# Fitting a minibinder to a mixed surface on a DUF4304 protein

A surface that mixes charged, polar and greasy groups poses a difficult chemical problem. A binder has to cover the nonpolar parts while replacing the water it strips from the polar ones. This site, on a DUF4304 domain-containing protein from Enterobacterales, presented such a mixture across strands, loops and helices.

Target sequence: MYGKKIIFDKFTEFLRDLSFKKYGSLWGKVCNEYLLVLYLRKSQWANKYYLEIGGICSHDKHQDFSKKAKDIDFIISADKLVPELDSVILDSALDLEVSDDAKLERLLRELNRYLIPYLENLSTKEGVKKLYVDGNLKAAMIDARAREVLNL

Starting minibinder, 72 residues: MSDEEIQAKVDEVVKRFFEGLPDDWTVDDDAVREELEAFIRKHPGATDREYLLYLLDRFFADQSPLPRLLRQ

The predicted pose of the binder on its target:
């Protein structure tokens, strides 16, 4: 059985190099008036995680560093946002029953190669709109606040 | 399951999923249908409750009271 701490430590290292800051269980990057986040969400079905990308659109821009998954106003799984990702490695590298160092390292290389351009687009309202129009956010859960803030 | 049986199941379960969706949240209907269809093809013996719980696990984070509503 693979360790949760190893996965979280590697993601913290990877995302720190991309200017993300840790907020408890979320990694966040301030983008204009919203916080772009990544979140490893525990499955209710299996001993595995989903990699989720989303945004917190509330106007709490300072002081409260304790952001929670419940504060997220839009969210999409990485495999739905980034069609180039190998869904087999994404699933297996984040499954504690079958993951190992090699799988996790491969996943991080895939994320470095394919995820970064999507995160760059998500860093601006124009990029978010482009992804929305292009269909990359088709599987996103979006609330009313996010639609208003991001003009979706 | 035949393709017709799968589509009928998708229609029924997706209807229940959207009936439980909080008014201020949206997701593309086709995205939910595609996800559920793929799951049904892998698990044709699962129950309607299991299909709905799968969708909730796949699409909802902890932002919604929907899981609590399903326990009532």
């Amino acid at each position: 059985m693979y360790g949760k701490k190893i996965i979280f430590d590697k993601f913290t290292e990877f995302l720190r190099d991309l200017s993300f800051k840790k907020y408890g269980s979320l990694w966040g990057k301030v983008c204009n008036e919203y916080l772009l986040v990544l979140y490893l969400r525990k499955s209710q079905w299996a001993n595995k995680y989903y990699l989720e990308i989303g945004g917190i659109c509330s106007h709490d821009k300072h002081q409260d560093f304790s952001k929670k998954a419940k504060d997220i106003d839009f969210i999409i799984s990485a495999d739905k946002l980034v069609p180039e990702l190998d869904s087999v490695i994404l699933d297996s590298a984040l499954d504690l029953e079958v993951s190992d160092d090699a799988k996790l390292e491969r996943l991080l290389r895939e994320l470095n190669r394919y995820l970064i351009p999507y995160l760059e687009n998500l860093s601006t309202k124009e990029g978010v709109k482009k992804l929305y129009v292009d269909g990359n956010l088709k599987a996103a859960m979006i609330d009313a606040r996010a639609r208003e803030v991001l003009n979706l | 399951m035949s393709d017709e049986e799968i589509q009928a199941k998708v229609d029924e379960v997706v209807k229940r999923f959207f009936e439980g969706l909080p008014d201020d949240w949206t997701v593309d209907d086709d995205a939910v249908r595609e996800e559920l269809e793929a799951f049904i093809r892998k698990h044709p013996g699962a129950t309607d409750r299991e299909y709905l719980l799968y969708l909730l696990d796949r699409f909802f984070a902890d932002q919604s009271p929907l899981p609590r509503l399903l326990r009532q």

Every structure and outcome described here was computed, and none was measured. Each candidate was made from the working design, the best one so far, and compared with it. All mutations were in the binder.

## 1. W25I+L53M+R58N

Binder W25 lay against target D73, M141, I142 and D143, while L53 grazed target W45. Binder R58 formed a salt bridge with target D79, hydrogen-bonded to S77 and R41, and touched Y50.

The candidate scored far below the starting design, and no reliable complex emerged. Losing a broad aromatic ring or arginine's long charged reach could each explain this, but the effects were not separated.

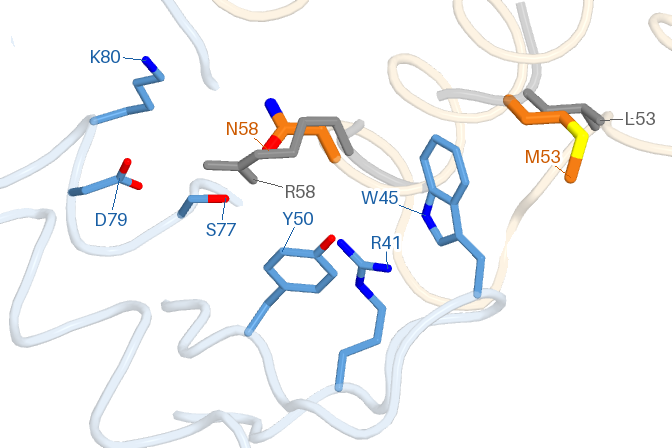
R58N and L53M near target R41, W45, S77 and D79, with old side chains gray, new ones orange and target residues blue. Throughout, dashed lines are the polar contacts of just the one model drawn; the text follows the consensus of the predictions, so the two can differ.

## 2. D30F+E50G+L53V

Binder D30 brushed target K138. On helix 3, binder E50 rested on target W45, which L53 only skimmed.

This set was predicted to be very harmful, leaving the binding position uncertain. Such light contacts hardly explained the loss, though glycine and valine may have weakened the helix.

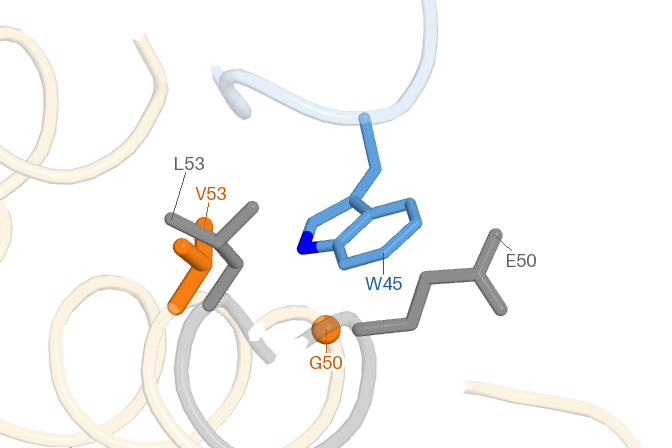
E50G and L53V beside target W45, with the variant laid onto the earlier design's pose.

## 3. W25M+V27T+D28Q+D57Y

Binder W25 and V27 both touched target M141, and D28 touched K138. Binder D57 paired with target R41 and hydrogen-bonded to S43, Y50 and the backbone of Q44.

A large predicted loss followed, with no dependable docking. Tyrosine could not supply aspartate's compact negative charge, a plausible cause, although the nonpolar contacts around M141 were altered too.

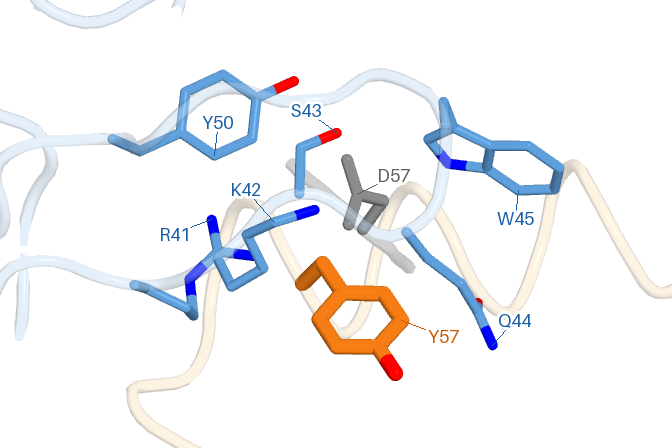
D57Y among target R41, S43, Q44, W45 and Y50.

## 4. F60A

Binder F60, in the loop after helix 3, leaned on target M141 and hydrogen-bonded to R41 through its backbone.

The candidate outperformed the starting design in silico and became the working design. A60 settled against target R41 and I75. Elsewhere, binder L21 reached target M141 and V27 reached A140, while Q63 left K70. Removing the bulky ring probably let the surfaces fit more closely.

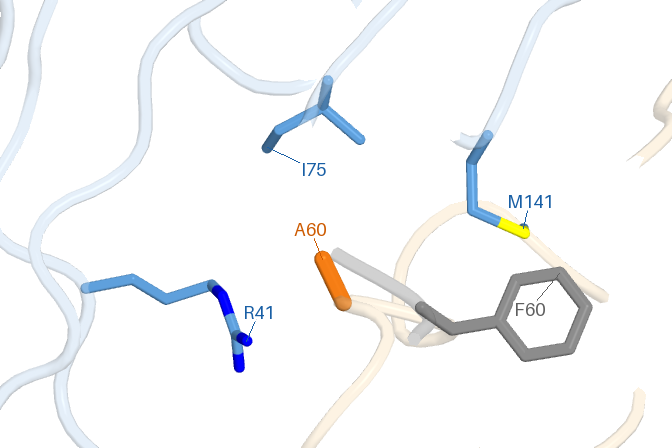
F60A with target R41, I75 and M141.

## 5. V27A+D30T+R58K+R71Y

Binder V27 covered target A139, A140 and M141, and R58 engaged R41, Y50, S77 and D79. Binder D30 barely reached target K138, and R71 had no lasting partner.

The combination scored far below the working design and yielded no trustworthy pose. Alanine offers less surface than valine, and lysine keeps arginine's charge without its flat array of hydrogen-bond donors. Either change could have mattered.

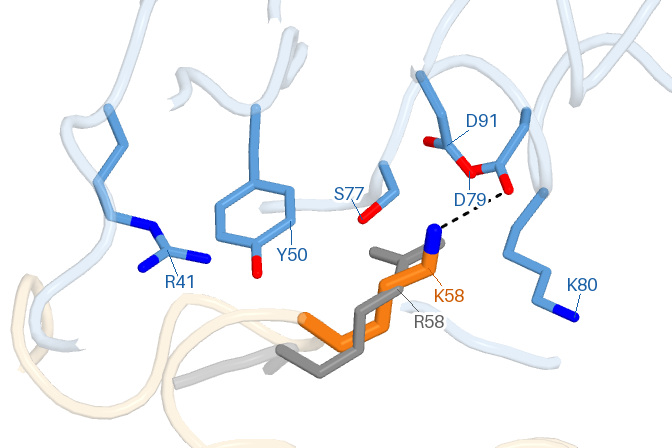
R58K near target R41, Y50, S77, D79 and K80.

## 6. P67R

Binder P67, in helix 4, made no steady contact with the target.

The mutation was predicted to be harmless but no improvement, and was not kept. Arginine found no regular partner either, which probably explained the indifference.

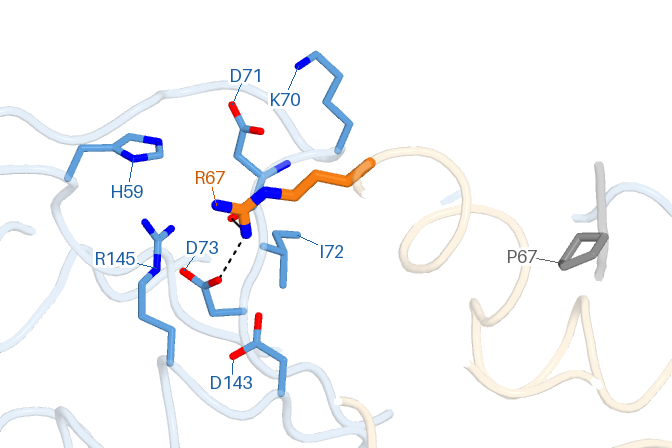
P67R with target K70, D71, D73 and D143, the old binder laid onto the new pose.

## 7. L21F+V27A+D57L+A60D

Binder L21 and V27 shared target M141. Binder D57 held the polar cluster around target R41, and A60 sat against R41 and I75.

The candidate underperformed severely in silico, and its placement could not be trusted. Leucine removed a charge from a polar site while aspartate added one beside nonpolar I75. Both looked like mismatches, but neither was isolated.

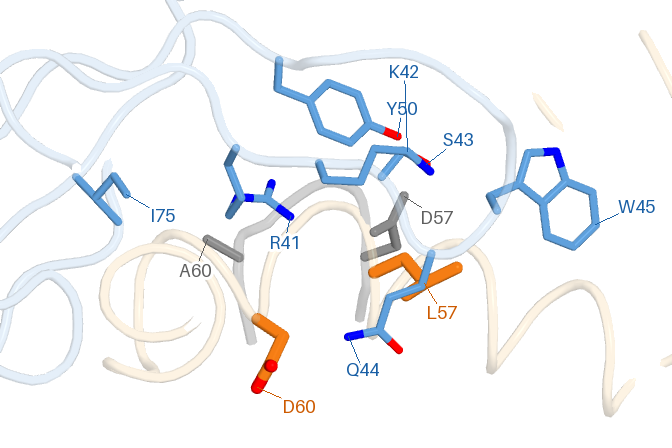
D57L and A60D near target R41, S43, Y50 and I75, with the variant laid onto the earlier design's pose.

## 8. T26V+V27I+E50Q

Binder T26 paired backbone to backbone with target I142 and made further hydrogen bonds to that backbone and to R147. Binder V27 covered target A139 through M141, and E50 touched W45.

The candidate scored level with the working design, which stayed in place. V26 kept the backbone pairing and lay against target I142 and R147, while I27 and Q50 kept their predecessors' partners. Threonine's hydroxyl thus seemed dispensable here, perhaps because valine has nearly the same shape.

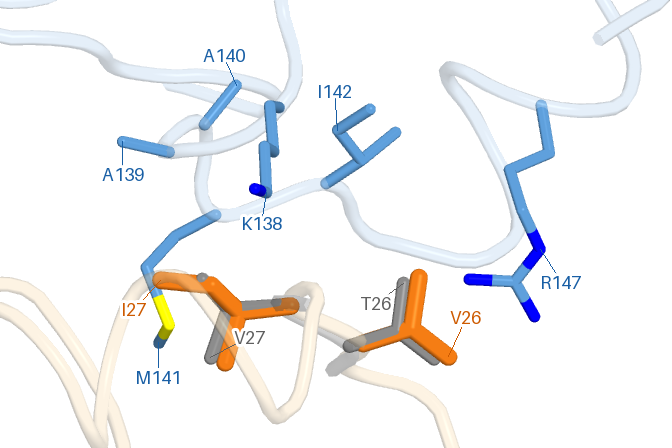
T26V and V27I along target A139 through I142, with R147.

## 9. Q63P

Binder Q63, a loop residue, hydrogen-bonded to the backbone of target A69.

The prediction showed neither gain nor loss, and glutamine was retained. Proline gave up the bond and only grazed target Q44, suggesting that the bond had contributed little.

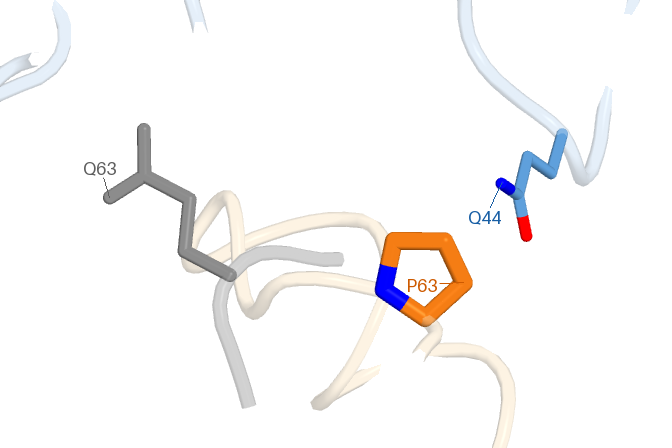
Q63P near target Q44, with the old binder laid onto the new pose.

## 10. T26N

Binder T26 hydrogen-bonded to target I142 and R147.

This single mutation was predicted to be very harmful. N26 kept only the backbone pairing with I142, and binder D57 and A60 lost their packing on target Q44 and I75, respectively. Threonine and valine both branch at the beta carbon, which favors an extended backbone. Asparagine does not, so shape probably mattered more than polarity.

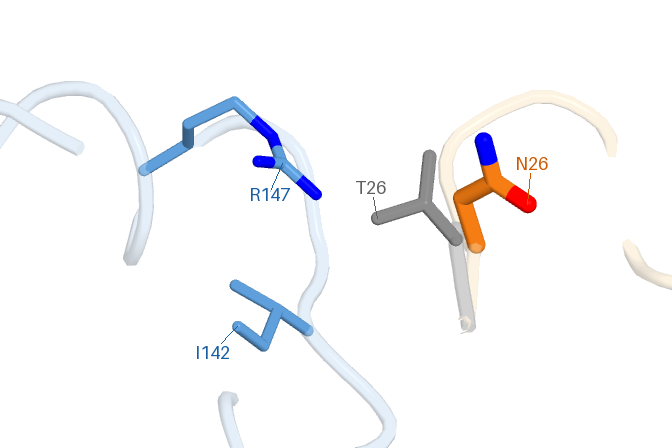
T26N beside target I142 and R147.

## 11. G20A+A60M+L69A

Binder A60 nestled against target R41 and I75, whereas G20 and L69 were off the interface.

The candidate scored below the working design. M60 lost alanine's contacts and barely reached target M141, binder D57 no longer packed against S43, and the new alanines touched nothing steadily. This fitted a preference for a small residue at 60, though the other mutations could have disturbed the fold.

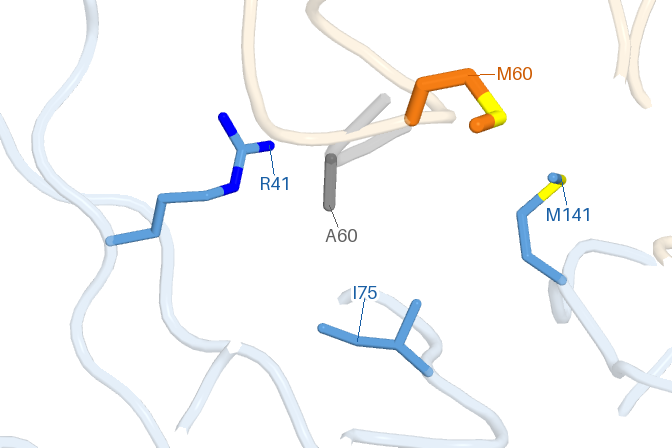
A60M with target R41, I75 and M141.

## 12. K9R+D24G+E35D

Binder D24 made a backbone hydrogen bond with target A144, and E35 formed a salt bridge with K80. Binder K9 had no stable target contact.

The result was a predicted gain, and all three mutations entered the working design. G24 preserved the backbone bond, D35 kept the salt bridge and also packed against K80, and R9 stayed unengaged. Glycine may have eased the loop's geometry, or the shorter acid may have fitted more snugly. The credit could not be divided.

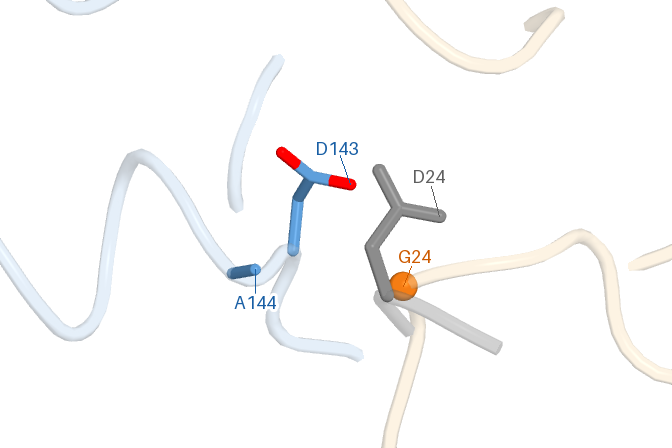
D24G next to target D143 and A144.

## 13. A61V+Q63P+L66Y+P67R

Binder A61 only just reached target M141. Q63 by now lacked a steady target partner, as did L66 and P67.

The set was predicted to be helpful and was carried forward whole. V61 packed on target M141 and P63 on Q44, while Y66 and R67 made no lasting contact. Binder R58 lost its contact with target Y50, and D62 its hydrogen bond to Q44. Fuller coverage of methionine was a plausible reason, since Q63P and P67R had each been neutral earlier, but A61V was never tested alone.

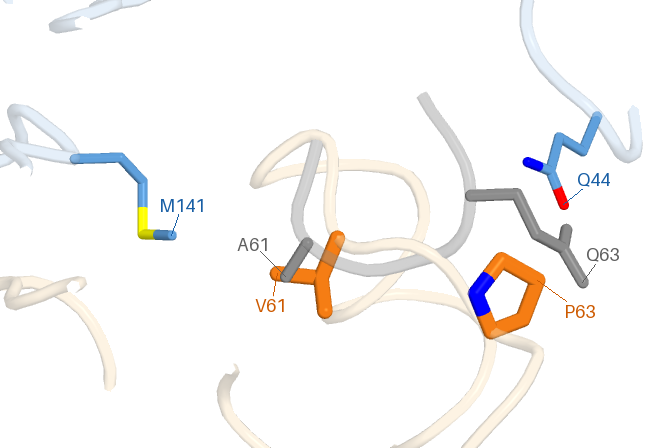
A61V and Q63P with target M141 and Q44.

## 14. E50Q

In the current working design, binder E50 no longer touched the target consistently.

Removing its charge was predicted to be harmless, with no benefit, so glutamate stayed. Q50 was equally unengaged, and the charge apparently mattered little here.

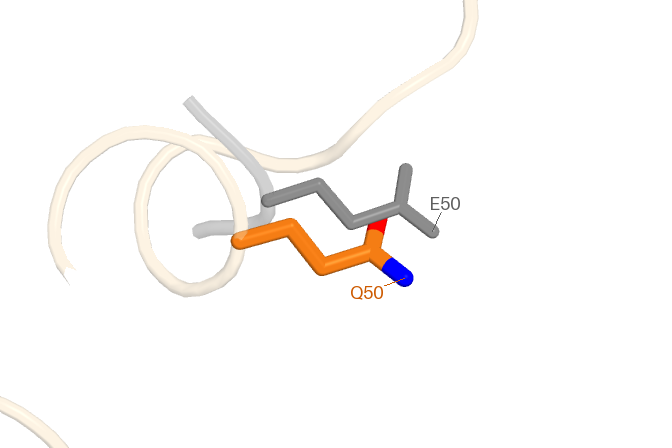
E50Q, with no target residue close enough to draw.

## 15. V10A+R49K+E50Q

Binder V10 in helix 1 and R49 and E50 in helix 3 all lacked steady target contacts.

The candidate matched the working design in silico and was set aside. The replacements also stayed clear of the target, and the fold seemed to tolerate them.

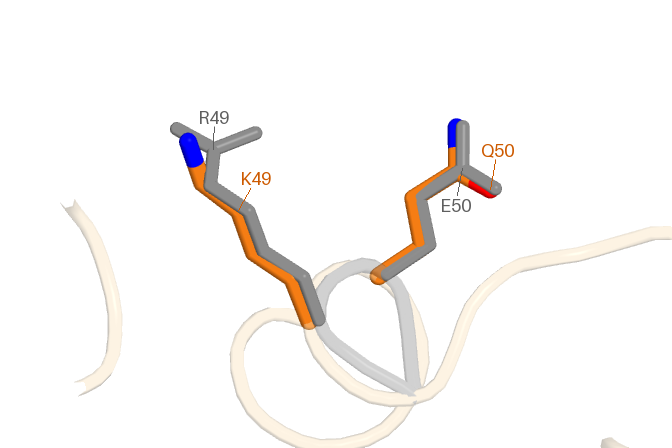
E50Q and R49K, with no target residue near enough to show.

## 16. A46L

Binder A46 occupied a loop away from the interface.

Leucine scored about the same and was not adopted. It made no steady target contact itself. Binder D57 and R58 regained packing on target Q44 and Y50, respectively, but those contacts brought no evident advantage.

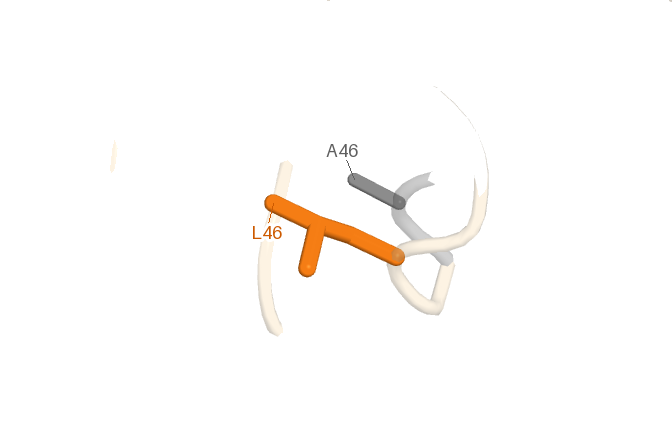
A46L, with no target residue within drawing range.

## 17. V27M

Binder V27 lay across target A139, A140 and M141.

The mutation produced a large predicted loss. M27 touched only M141. Binder R58 regained target Y50, but F59 lost M141, P63 lost Q44, and L53 lost its backbone hydrogen bond to W45. Since isoleucine had been tolerated, hydrophobicity alone was apparently insufficient. A branched side chain probably fitted this patch better than a long, flexible one.

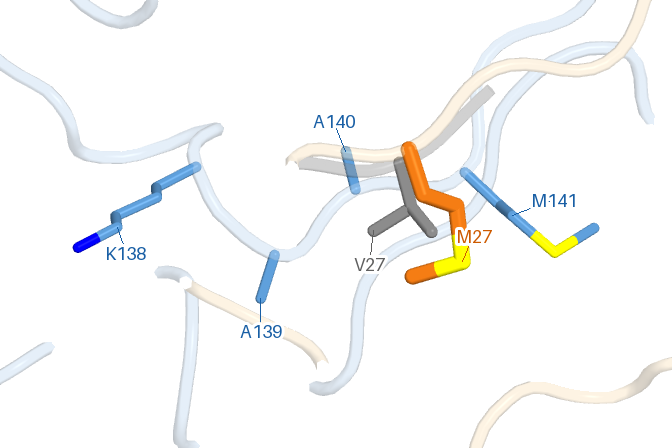
V27M against target K138, A139, A140 and M141.

## 18. E34A+D35A+D57L+P63A

Binder E34 and D35 formed salt bridges with target K138 and K80, respectively. Binder D57 bonded to target R41, S43, Q44 and Y50, and P63 rested on Q44.

The candidate underperformed the working design by a wide margin in silico. A34 and A63 lost contact, A35 barely reached K80, and L57 merely packed against target W45 and Y50. New packing by binder F59 on target A139 and A60 on I75 did not compensate. Stripping acids from a positively charged surface was the likely cause, though their individual shares remained unknown.

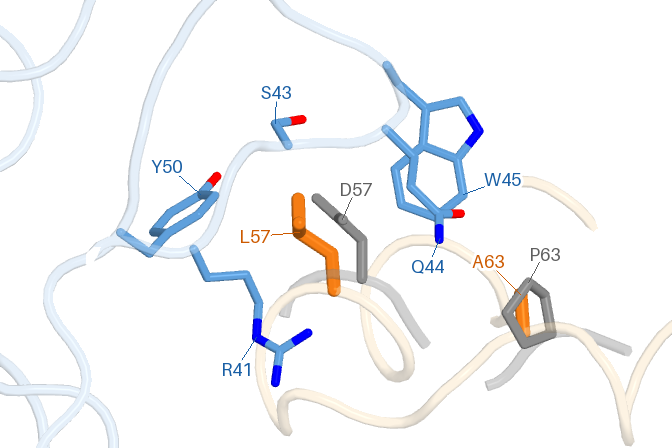
D57L and P63A near target R41, S43, Q44, W45 and Y50.

## What the target wants from a binder

The best design was candidate 13, carrying K9R+D24G+E35D+F60A+A61V+Q63P+L66Y+P67R. It scored far above the start, with a confidently predicted interface.

Final sequence: MSDEEIQARVDEVVKRFFEGLPDGWTVDDDAVREDLEAFIRKHPGATDREYLLYLLDRFAVDPSPYRRLLRQ

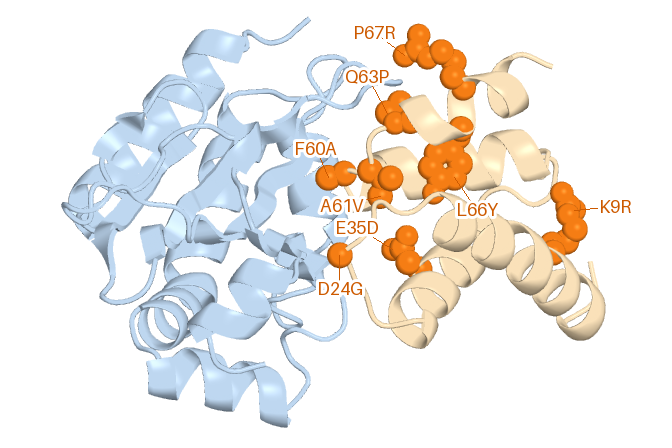
The final complex, with the target pale blue, the binder pale orange and side chains that differ from the start as orange spheres.

The predictions favored an extended binder loop with backbone bonds from positions 24 and 26 to target A144 and I142. Beta-branched side chains suited it: threonine or valine at 26, and valine or isoleucine at 27. Binder L21, W25, V27, F59 and V61 gave target M141 a nonpolar surround, while position 60 did best with a small alanine against target R41.

They also favored complementary charges: binder D57 for target R41 and its polar neighbors, R58 for D79 and S77, and acids at 34 and 35 for K138 and K80. Every candidate that replaced W25, D57 or R58 suffered a large predicted loss, though always with other mutations present.

The clearest things to avoid, by these predictions, were asparagine at binder position 26, methionine at 27 and bulk at 60. Removing the acids that faced the target's arginine and lysines also looked costly.